# Shaping a minibinder against a bacterial nucleotidyltransferase domain

The target was a nucleotidyltransferase domain-containing protein from an Acidobacteriota bacterium.

Target sequence: MPSPAPNGSSPSLAVKSNNQAAVERAVRGWARQVGDRHPEVRRIVWFGSRVHGIPAPGSDVDLCLVLAHSDKPFRERIGDYLPFGFPVGLDLFPYTLGELDRLRLEHPSWHRALTSGVDLMPLADDARG

Starting minibinder: SLEEKIEEALEFKEEYKKYVKKVLEVFRRNGGDDDSEEVKQIKQQIRSFKRTMLRHFKAIFDDDDDDDE

In silico complex, binder last:
């Protein structure tokens, strides 16, 4: 088991890993703020190419917000959750629980895409809380 | 359901106009400075709204083929 492995470091990742790391910090910071400001938000799922694919440095962030309810149509909700100062483009899909149930039945591929990602609101905290 | 989808698409145009008006307001409020942070951020918001709505429509209109069997 002599170390043919690298010295525990890759070539400098400052340019590329800082872009992905900075995006992740921004996403998680936004998710905390949304959860604090918007009690209707039950779940936030980060999906798309940055989670499942090979992300490019400028790739958009794809987010599904699961809402307990809303008194606005889908098209009017999007602006309520968009952040200030985000480092890349952000595509928000704020669906209610009822709308997600309908999508599961009528548009299962889209429902699977929206819900098969990283949960940004930890369930362990909700279970203890 | 198709009628609901079509109505939502027609209403998208009206909501997009509201975003355009907001961009113009922010731009004017910042003295026409395209480099101001507020103008940059509202431009990003309208882009995000447009892309989100187009992806939403693409997804809900594309599933009609599953029932032809």

Every structure and outcome here was predicted by computer, and no binding was measured.

## Arg75 and the strand around Asp91

The first trial combined E11L, Q41K and T52S, and the modelled interface improved. On the binder's first helix, Leu11 still lay against the target's Arg75, while binder Glu8 took over the salt bridge. On the second helix, Lys41 let go of target Phe84 and Gly85. The smaller Ser52 gave up contact with target Phe74 and Phe93 but kept a hydrogen bond to the backbone of Leu92. We cannot credit any one swap, but all three were carried forward as the running best.

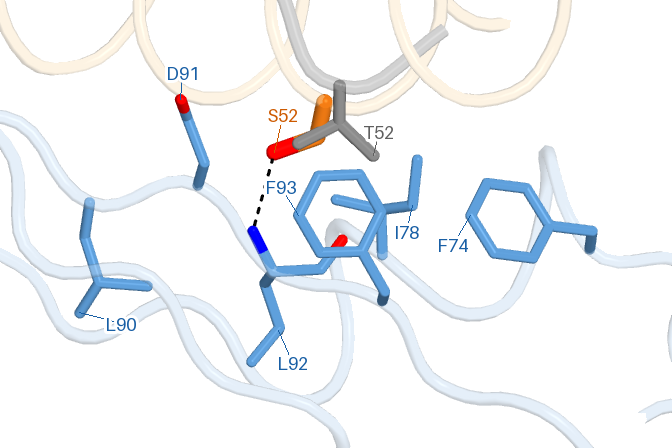
T52S near the target's Phe74, Ile78, Leu92 and Phe93, with the old side chain gray, the new one orange and target residues blue. These views use one predicted model apiece and draw its polar contacts as dashes; the text goes by what most predictions agree on, which may be fewer bonds.

Trial 2 tried L11F and E15D, and the modelled interface deteriorated. Phe11 met the target's Arg75 as leucine had, and Asp15 added a salt bridge to it, though still near the like-charged Glu76. Meanwhile, binder Tyr19 slipped off target Gly79. So a new salt bridge was no guarantee of progress, and neither swap was kept.

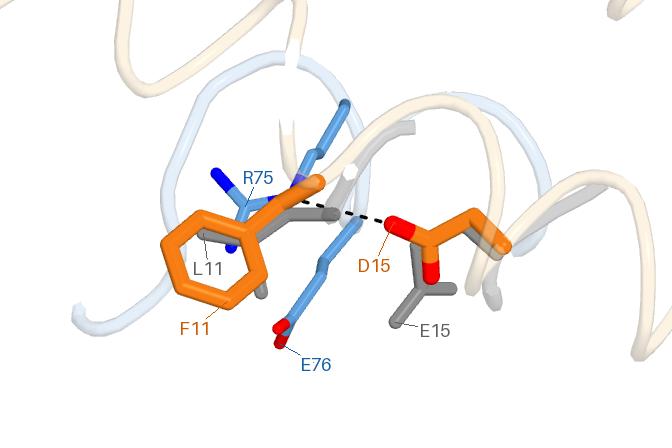
E15D and L11F beside the target's Arg75 and Glu76.

With R51S and R55Y in trial 3, the modelled interface improved. Look at what these second-helix arginines had been doing: Arg51 formed salt bridges with the target's Asp60 and Asp91, and Arg55 with Asp62 and Asp91. Now Ser51 hydrogen-bonded to Asp91, and Tyr55 rested against Asp91 and Phe93. Perhaps a short polar group and a broad ring fitted this strand better than long, flexible charges. Both swaps joined the running best.

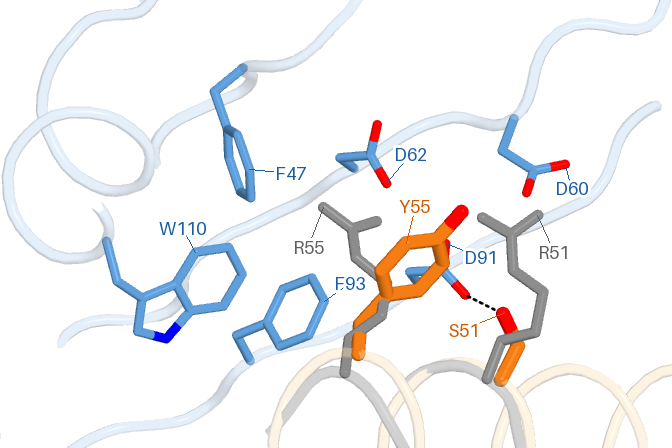
R55Y and R51S among the target's Asp60, Asp62, Asp91 and Phe93.

## The loop around Phe84 and its neighboring strand

Trial 4 paired Q45I with Y55H, and the modelled interface deteriorated. Binder Gln45 had touched the target's Leu82 and hydrogen-bonded to the backbone of Pro83. Isoleucine, whose side chain cannot make that bond, leaned on Phe84 instead. The smaller ring of His55 kept target Phe93 but lost Asp91. Either loss might have mattered, and the running best stood.

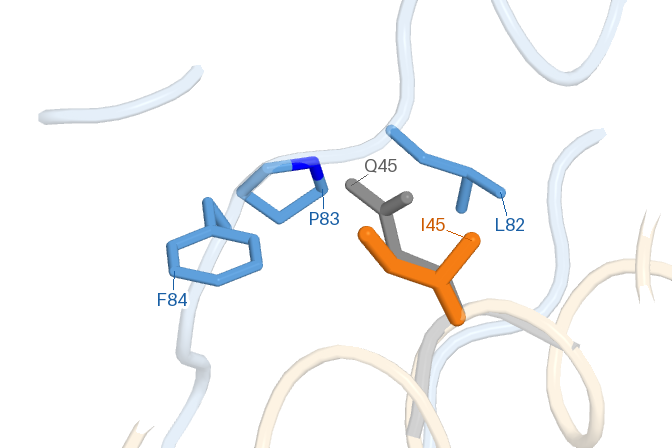
Q45I next to the target's Leu82, Pro83 and Phe84.

Next came Q44K and F49Y, in trial 5, and the modelled interface deteriorated sharply. Lys44 preserved the hydrogen bond to the backbone of target Phe86 but lost glutamine's snug contact with that residue. Tyr49 met target Ile78 as phenylalanine had, though it brought a hydroxyl toward a greasy surface. Binder Tyr19 and Glu38 also lost their holds on target Gly79 and Phe84, suggesting a wider shift. Both swaps were dropped.

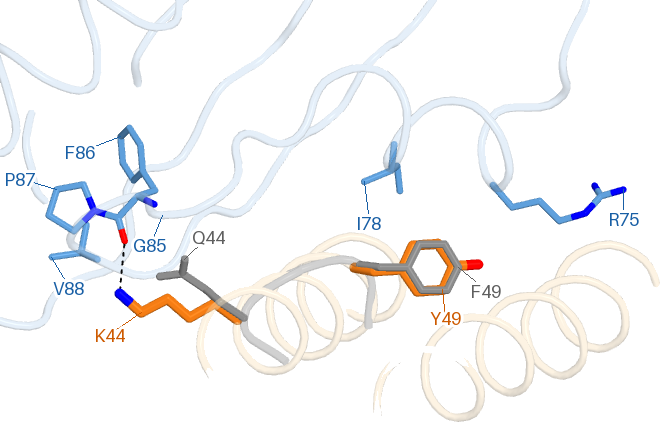
Q44K and F49Y with the target's Ile78 and Phe86.

Trial 6 brought E38A, S48N and S51R, and a large deterioration in the modelled interface followed. Ala38 hardly reached the target's Phe84, where glutamate had rested. Asn48 kept serine's hydrogen bond to the backbone of target Leu90 and pressed against that residue, while Arg51 restored the salt bridges to Asp60 and Asp91. The contacts explain little here, although larger side chains may have crowded the strand. Nothing was retained.

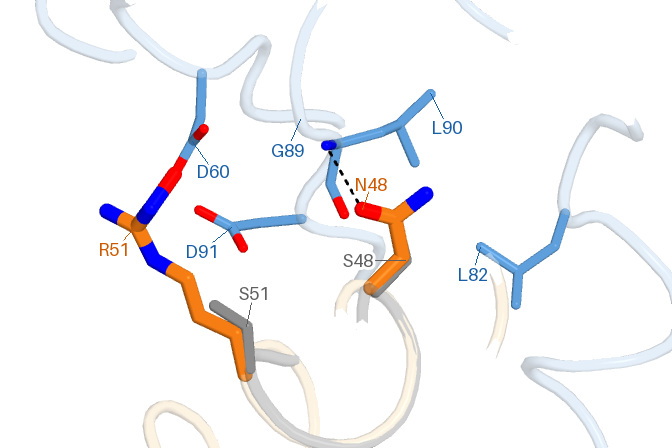
S48N and S51R facing the target's Asp60, Leu90 and Asp91.

In trial 7, the swaps were E38S and D64N, and the modelled interface deteriorated. Ser38 no longer held the target's Phe84, and binder Lys41 came away from it too. Near the binder's tail, where Asp64 had no stable partner, asparagine only grazed target Glu106 and His107. That was probably poor compensation for uncovering an aromatic ring, and the running best stayed.

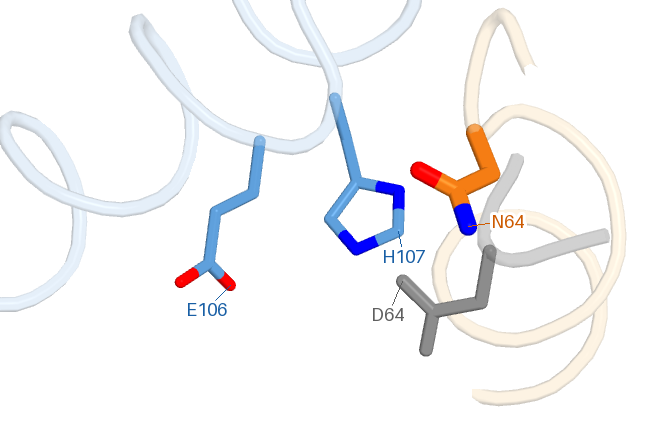
D64N near the target's Glu106 and His107.

Trial 8 combined Q44K, S48N and S51R, and the modelled interface deteriorated badly. Lys44 scarcely met the target's Phe86 and lost its backbone hydrogen bond. Asn48 lay against target Leu82 and Leu90, and Arg51 again paired with Asp60 and Asp91. Notice that the swaps at 48 and 51 had now accompanied a large decline with and without binder Glu38. That cast suspicion on them without isolating either, and the set was discarded.

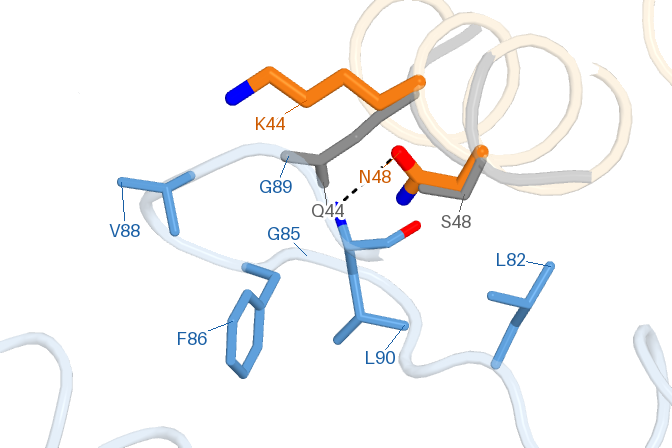
S48N and Q44K by the target's Leu82, Phe86 and Leu90.

Under I42T, Q44F and Q45L in trial 9, the modelled interface deteriorated steeply. Phe44 spread across the target's Pro83, Phe86 and Leu90, and Leu45 stayed on Leu82, but the glutamines' hydrogen bonds to the loop backbone were gone. Thr42 also lost isoleucine's contact with target Phe84. Greasy as this loop was, its backbone seemed to need polar partners. The running best was unchanged.

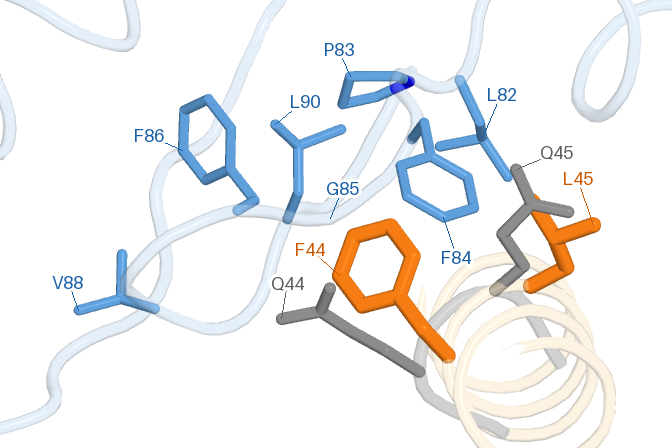
Q44F and Q45L along the target loop, including Leu82, Pro83 and Phe86.

## The first helix and the Phe93 patch

Trial 10 introduced L11Y, Y19F and E38R, and the modelled interface deteriorated greatly. Tyr11 left the target's Arg75 and Arg38 left Phe84. Phe19, lacking tyrosine's hydroxyl, lost the hydrogen bond to the backbone of target Gly79. With binder Glu15 also leaving its partners and Lys5 reaching target His107, the first helix appeared to have moved. These swaps were set aside.

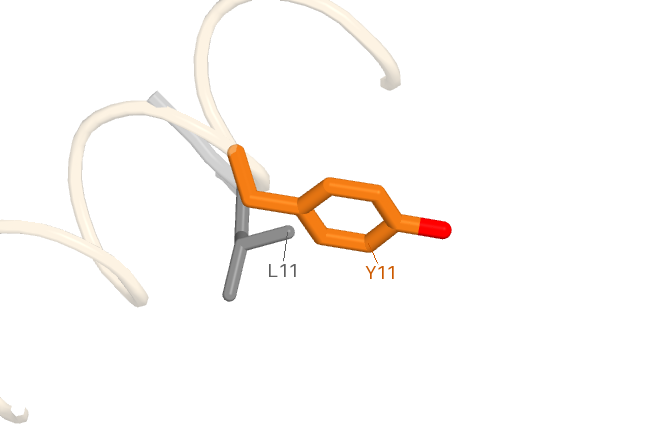
L11Y, with the old binder laid onto the new pose and no target residue close enough to draw.

For trial 11, the swaps were E15T and Y55P, and the modelled interface deteriorated severely. Glu15 had stretched along the target's Arg75 and Glu76, whereas the short threonine just brushed Arg75. Pro55 touched target Phe93 and Trp110 but gave up Asp91. Proline also lacks the backbone hydrogen that a helix relies on, so it may have bent the second helix. Neither swap went forward.

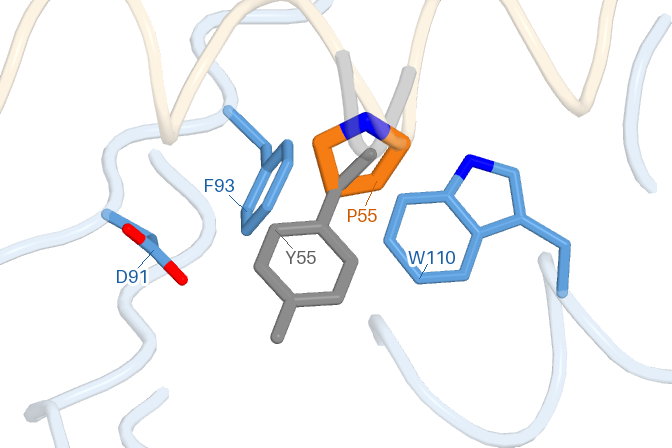
Y55P beside the target's Asp91, Phe93 and Trp110.

The modelled interface met L11N, E38R and D64P in trial 12, and it deteriorated by a wide margin. Asn11 still touched the target's Arg75, though with less nonpolar surface than leucine. Arg38 made only glancing contact with target Phe84, as did Pro64 with Glu106. Binder Ile42 and Gln45 also drew back from target Phe84 and Leu82, so a looser hold on the loop was a plausible cause. We stayed with the running best.

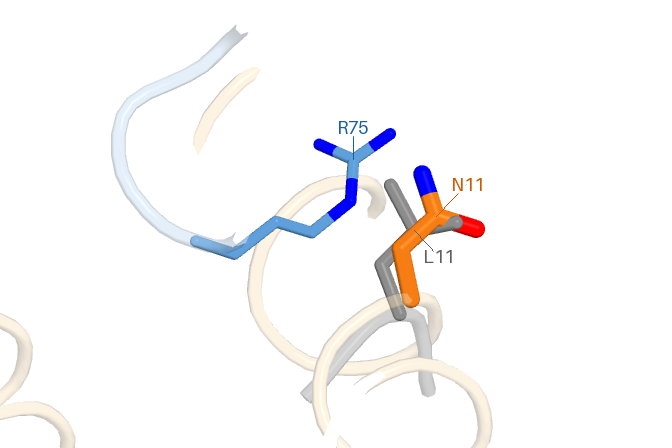
L11N against the target's Arg75.

Trial 13 restored two starting residues through L11E and Y55R, and the modelled interface deteriorated markedly. Glu11 regained its salt bridge to the target's Arg75, and Arg55 those to Asp62 and Asp91, while still touching Phe93. Elsewhere, binder Tyr19 and Gln45 lost their hydrogen bonds to the target backbone. Matching charges looked attractive, but such pairs must compete with water and may have offered less than leucine and tyrosine did. The reversions were rejected.

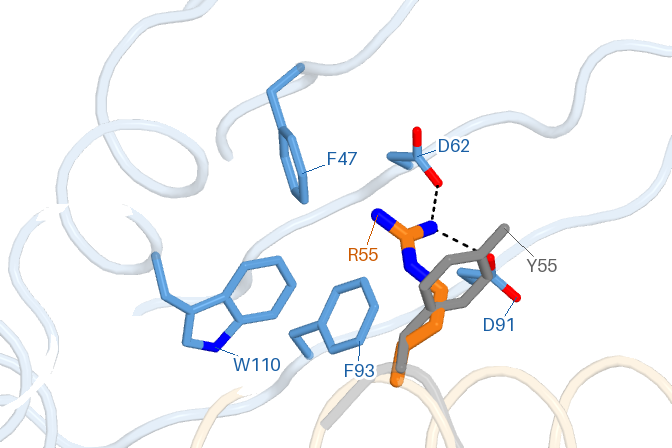
Y55R among the target's Asp62, Asp91 and Phe93.

## Contacts across both helices

E8S, E15I and Q44L made up trial 14, and the modelled interface deteriorated drastically. The prediction could not place the binder reliably, so we have no new contacts to interpret. Previously, binder Glu8 had skimmed the target's Arg75, Glu15 had lain along Arg75 and Glu76, and Gln44 had hydrogen-bonded to the backbone of Phe86. Disturbing both helices at once may have been too much, and no swap survived.

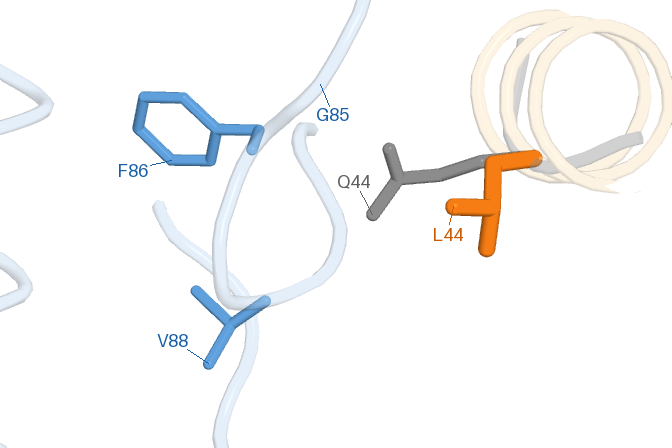
Q44L with the target's Gly85, Phe86 and Val88.

Trial 15 tested E38S, S48D and Y55R, and the modelled interface deteriorated. Ser38 had little contact left with the target's Phe84. Asp48 kept the hydrogen bond to the backbone of target Leu90 and lay against Leu82 and Leu90, putting a charge among nonpolar groups. Arg55 paired again with target Asp62 and Asp91. The decline was smaller than in trial 13, which shared Y55R, so the accompanying swaps evidently mattered. The running best held.

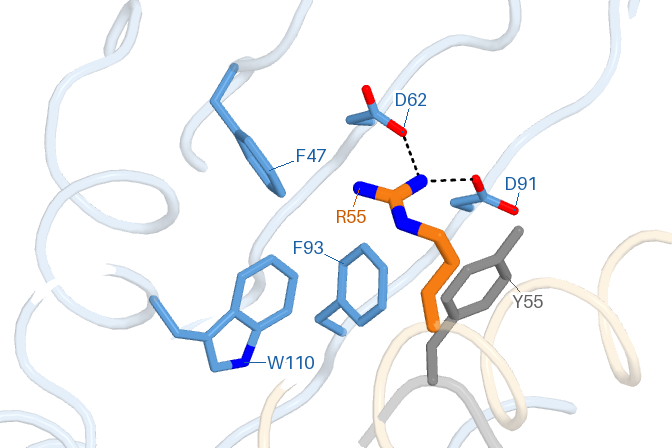
Y55R facing the target's Asp62, Asp91 and Phe93.

After E8Y, Q44K and F49L in trial 16, the modelled interface deteriorated heavily. Tyr8 traded a faint contact with the target's Arg75 for one with Phe74, and Leu49 stayed on Ile78 in place of phenylalanine. Lys44 kept the backbone hydrogen bond to target Phe86 but lost the close fit, while binder Glu38 and Ile42 left Phe84. Lysine seemed a poor substitute for glutamine here, though it was never tested alone. All three were dropped.

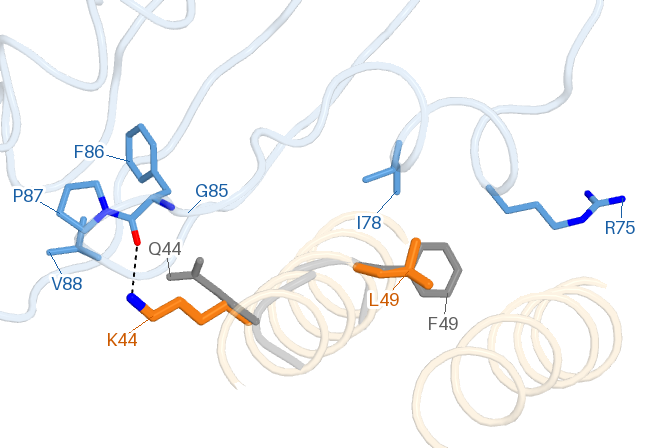
Q44K and F49L near the target's Ile78 and Phe86.

Trial 17 made the swaps F12M, Q45Y and D63E, and the modelled interface deteriorated substantially. Met12 settled against the target's Arg75, which phenylalanine had only skimmed, and Glu63 made a faint new contact with His107. Tyr45 stayed on target Leu82 but moved its hydrogen bond from the backbone of Pro83 to that of Gly79. Binder Tyr19 lost its own bond there, so the newcomer may have displaced it. None was adopted.

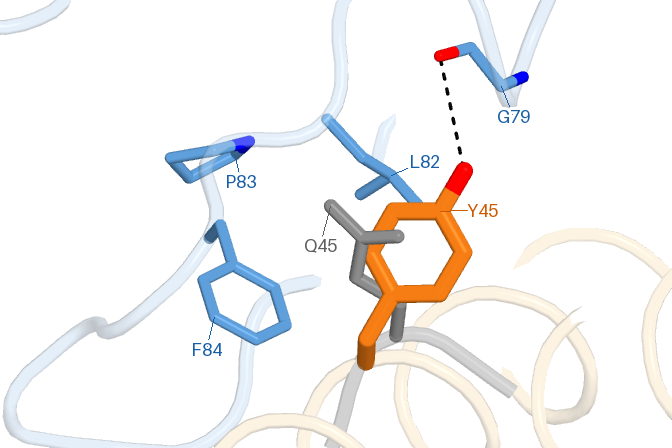
Q45Y by the target's Gly79, Leu82 and Pro83.

With S51D and Y55D, trial 18 produced a steep deterioration in the modelled interface. Asp51 replaced serine's hydrogen bond with a negative charge beside the target's Asp91. Asp55 still touched target Phe93 but sat close to Asp62 and Asp91. Repulsion was the natural explanation: this acidic patch had accepted neutral partners, and now it faced more acid. The running best remained.

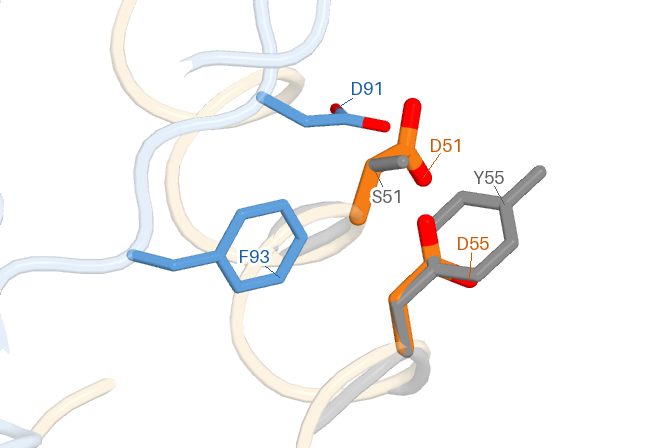
Y55D and S51D beside the target's Asp91 and Phe93.

Trial 19 combined E8Y, E38D and Q44S, and the modelled interface deteriorated strongly. Tyr8 found no lasting partner, and Asp38 still touched the target's Phe84. Ser44, shorter than glutamine, hardly reached target Phe86 and lost the backbone hydrogen bond. Binder Ile42 and Gln45 also withdrew from target Phe84 and Leu82, again suggesting a looser grip on the loop. These swaps were not kept.

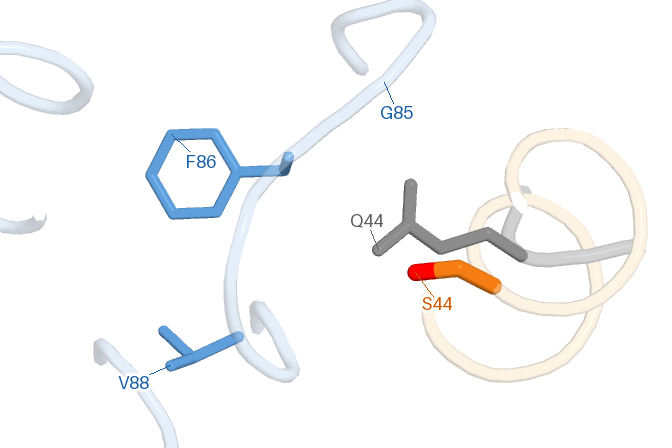
Q44S next to the target's Gly85, Phe86 and Val88.

## What the target asks of a binder

The overall best came from trial 3 and carried E11L, Q41K, R51S, T52S and R55Y. Its modelled interface was confidently predicted and greatly improved over the start.

Final minibinder: SLEEKIEEALLFKEEYKKYVKKVLEVFRRNGGDDDSEEVKKIKQQIRSFKSSMLYHFKAIFDDDDDDDE

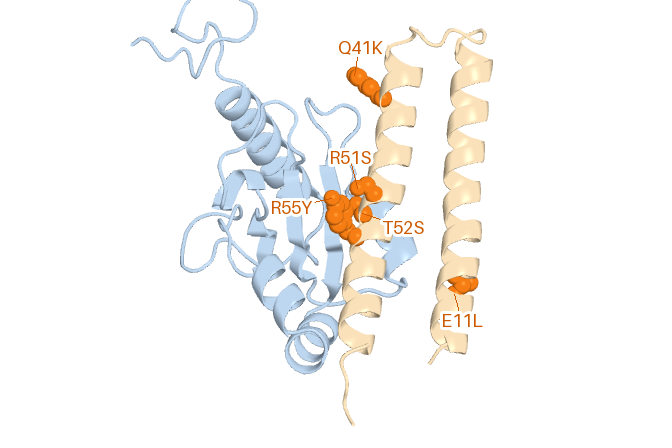
The whole final complex, with the target pale blue, the binder pale orange and side chains that differ from the start as orange spheres.

Since swaps always came in groups, advice on single positions remains an inference. Along the target's strand, the predictions favored small, neutral hydrogen-bonding residues: binder Ser48, Ser51 and Ser52, facing Leu90, Asp91 and Leu92. Beside them, they favored tyrosine at 55, covering target Asp91 and Phe93. Binder Phe49, Met53, His56 and Ala59 covered the largely nonpolar surface of target Phe74, Ile78, Tyr95 and Trp110, though only position 49 was varied.

At the loop, the predictions favored glutamines at binder positions 44 and 45, which combined close contact with hydrogen bonds to the target backbone. Binder Glu38, Lys41 and Ile42 surrounded target Phe84. On the first helix, the preferred set was Leu11 and Glu15 against target Arg75, with Tyr19 bonded to the backbone of Gly79.

The predictions argued against acids at binder positions 51 and 55, proline within the second helix, and replacing the loop-facing glutamines. They also argued against trading well-fitted neutral side chains for salt bridges, even where the target offered an opposite charge.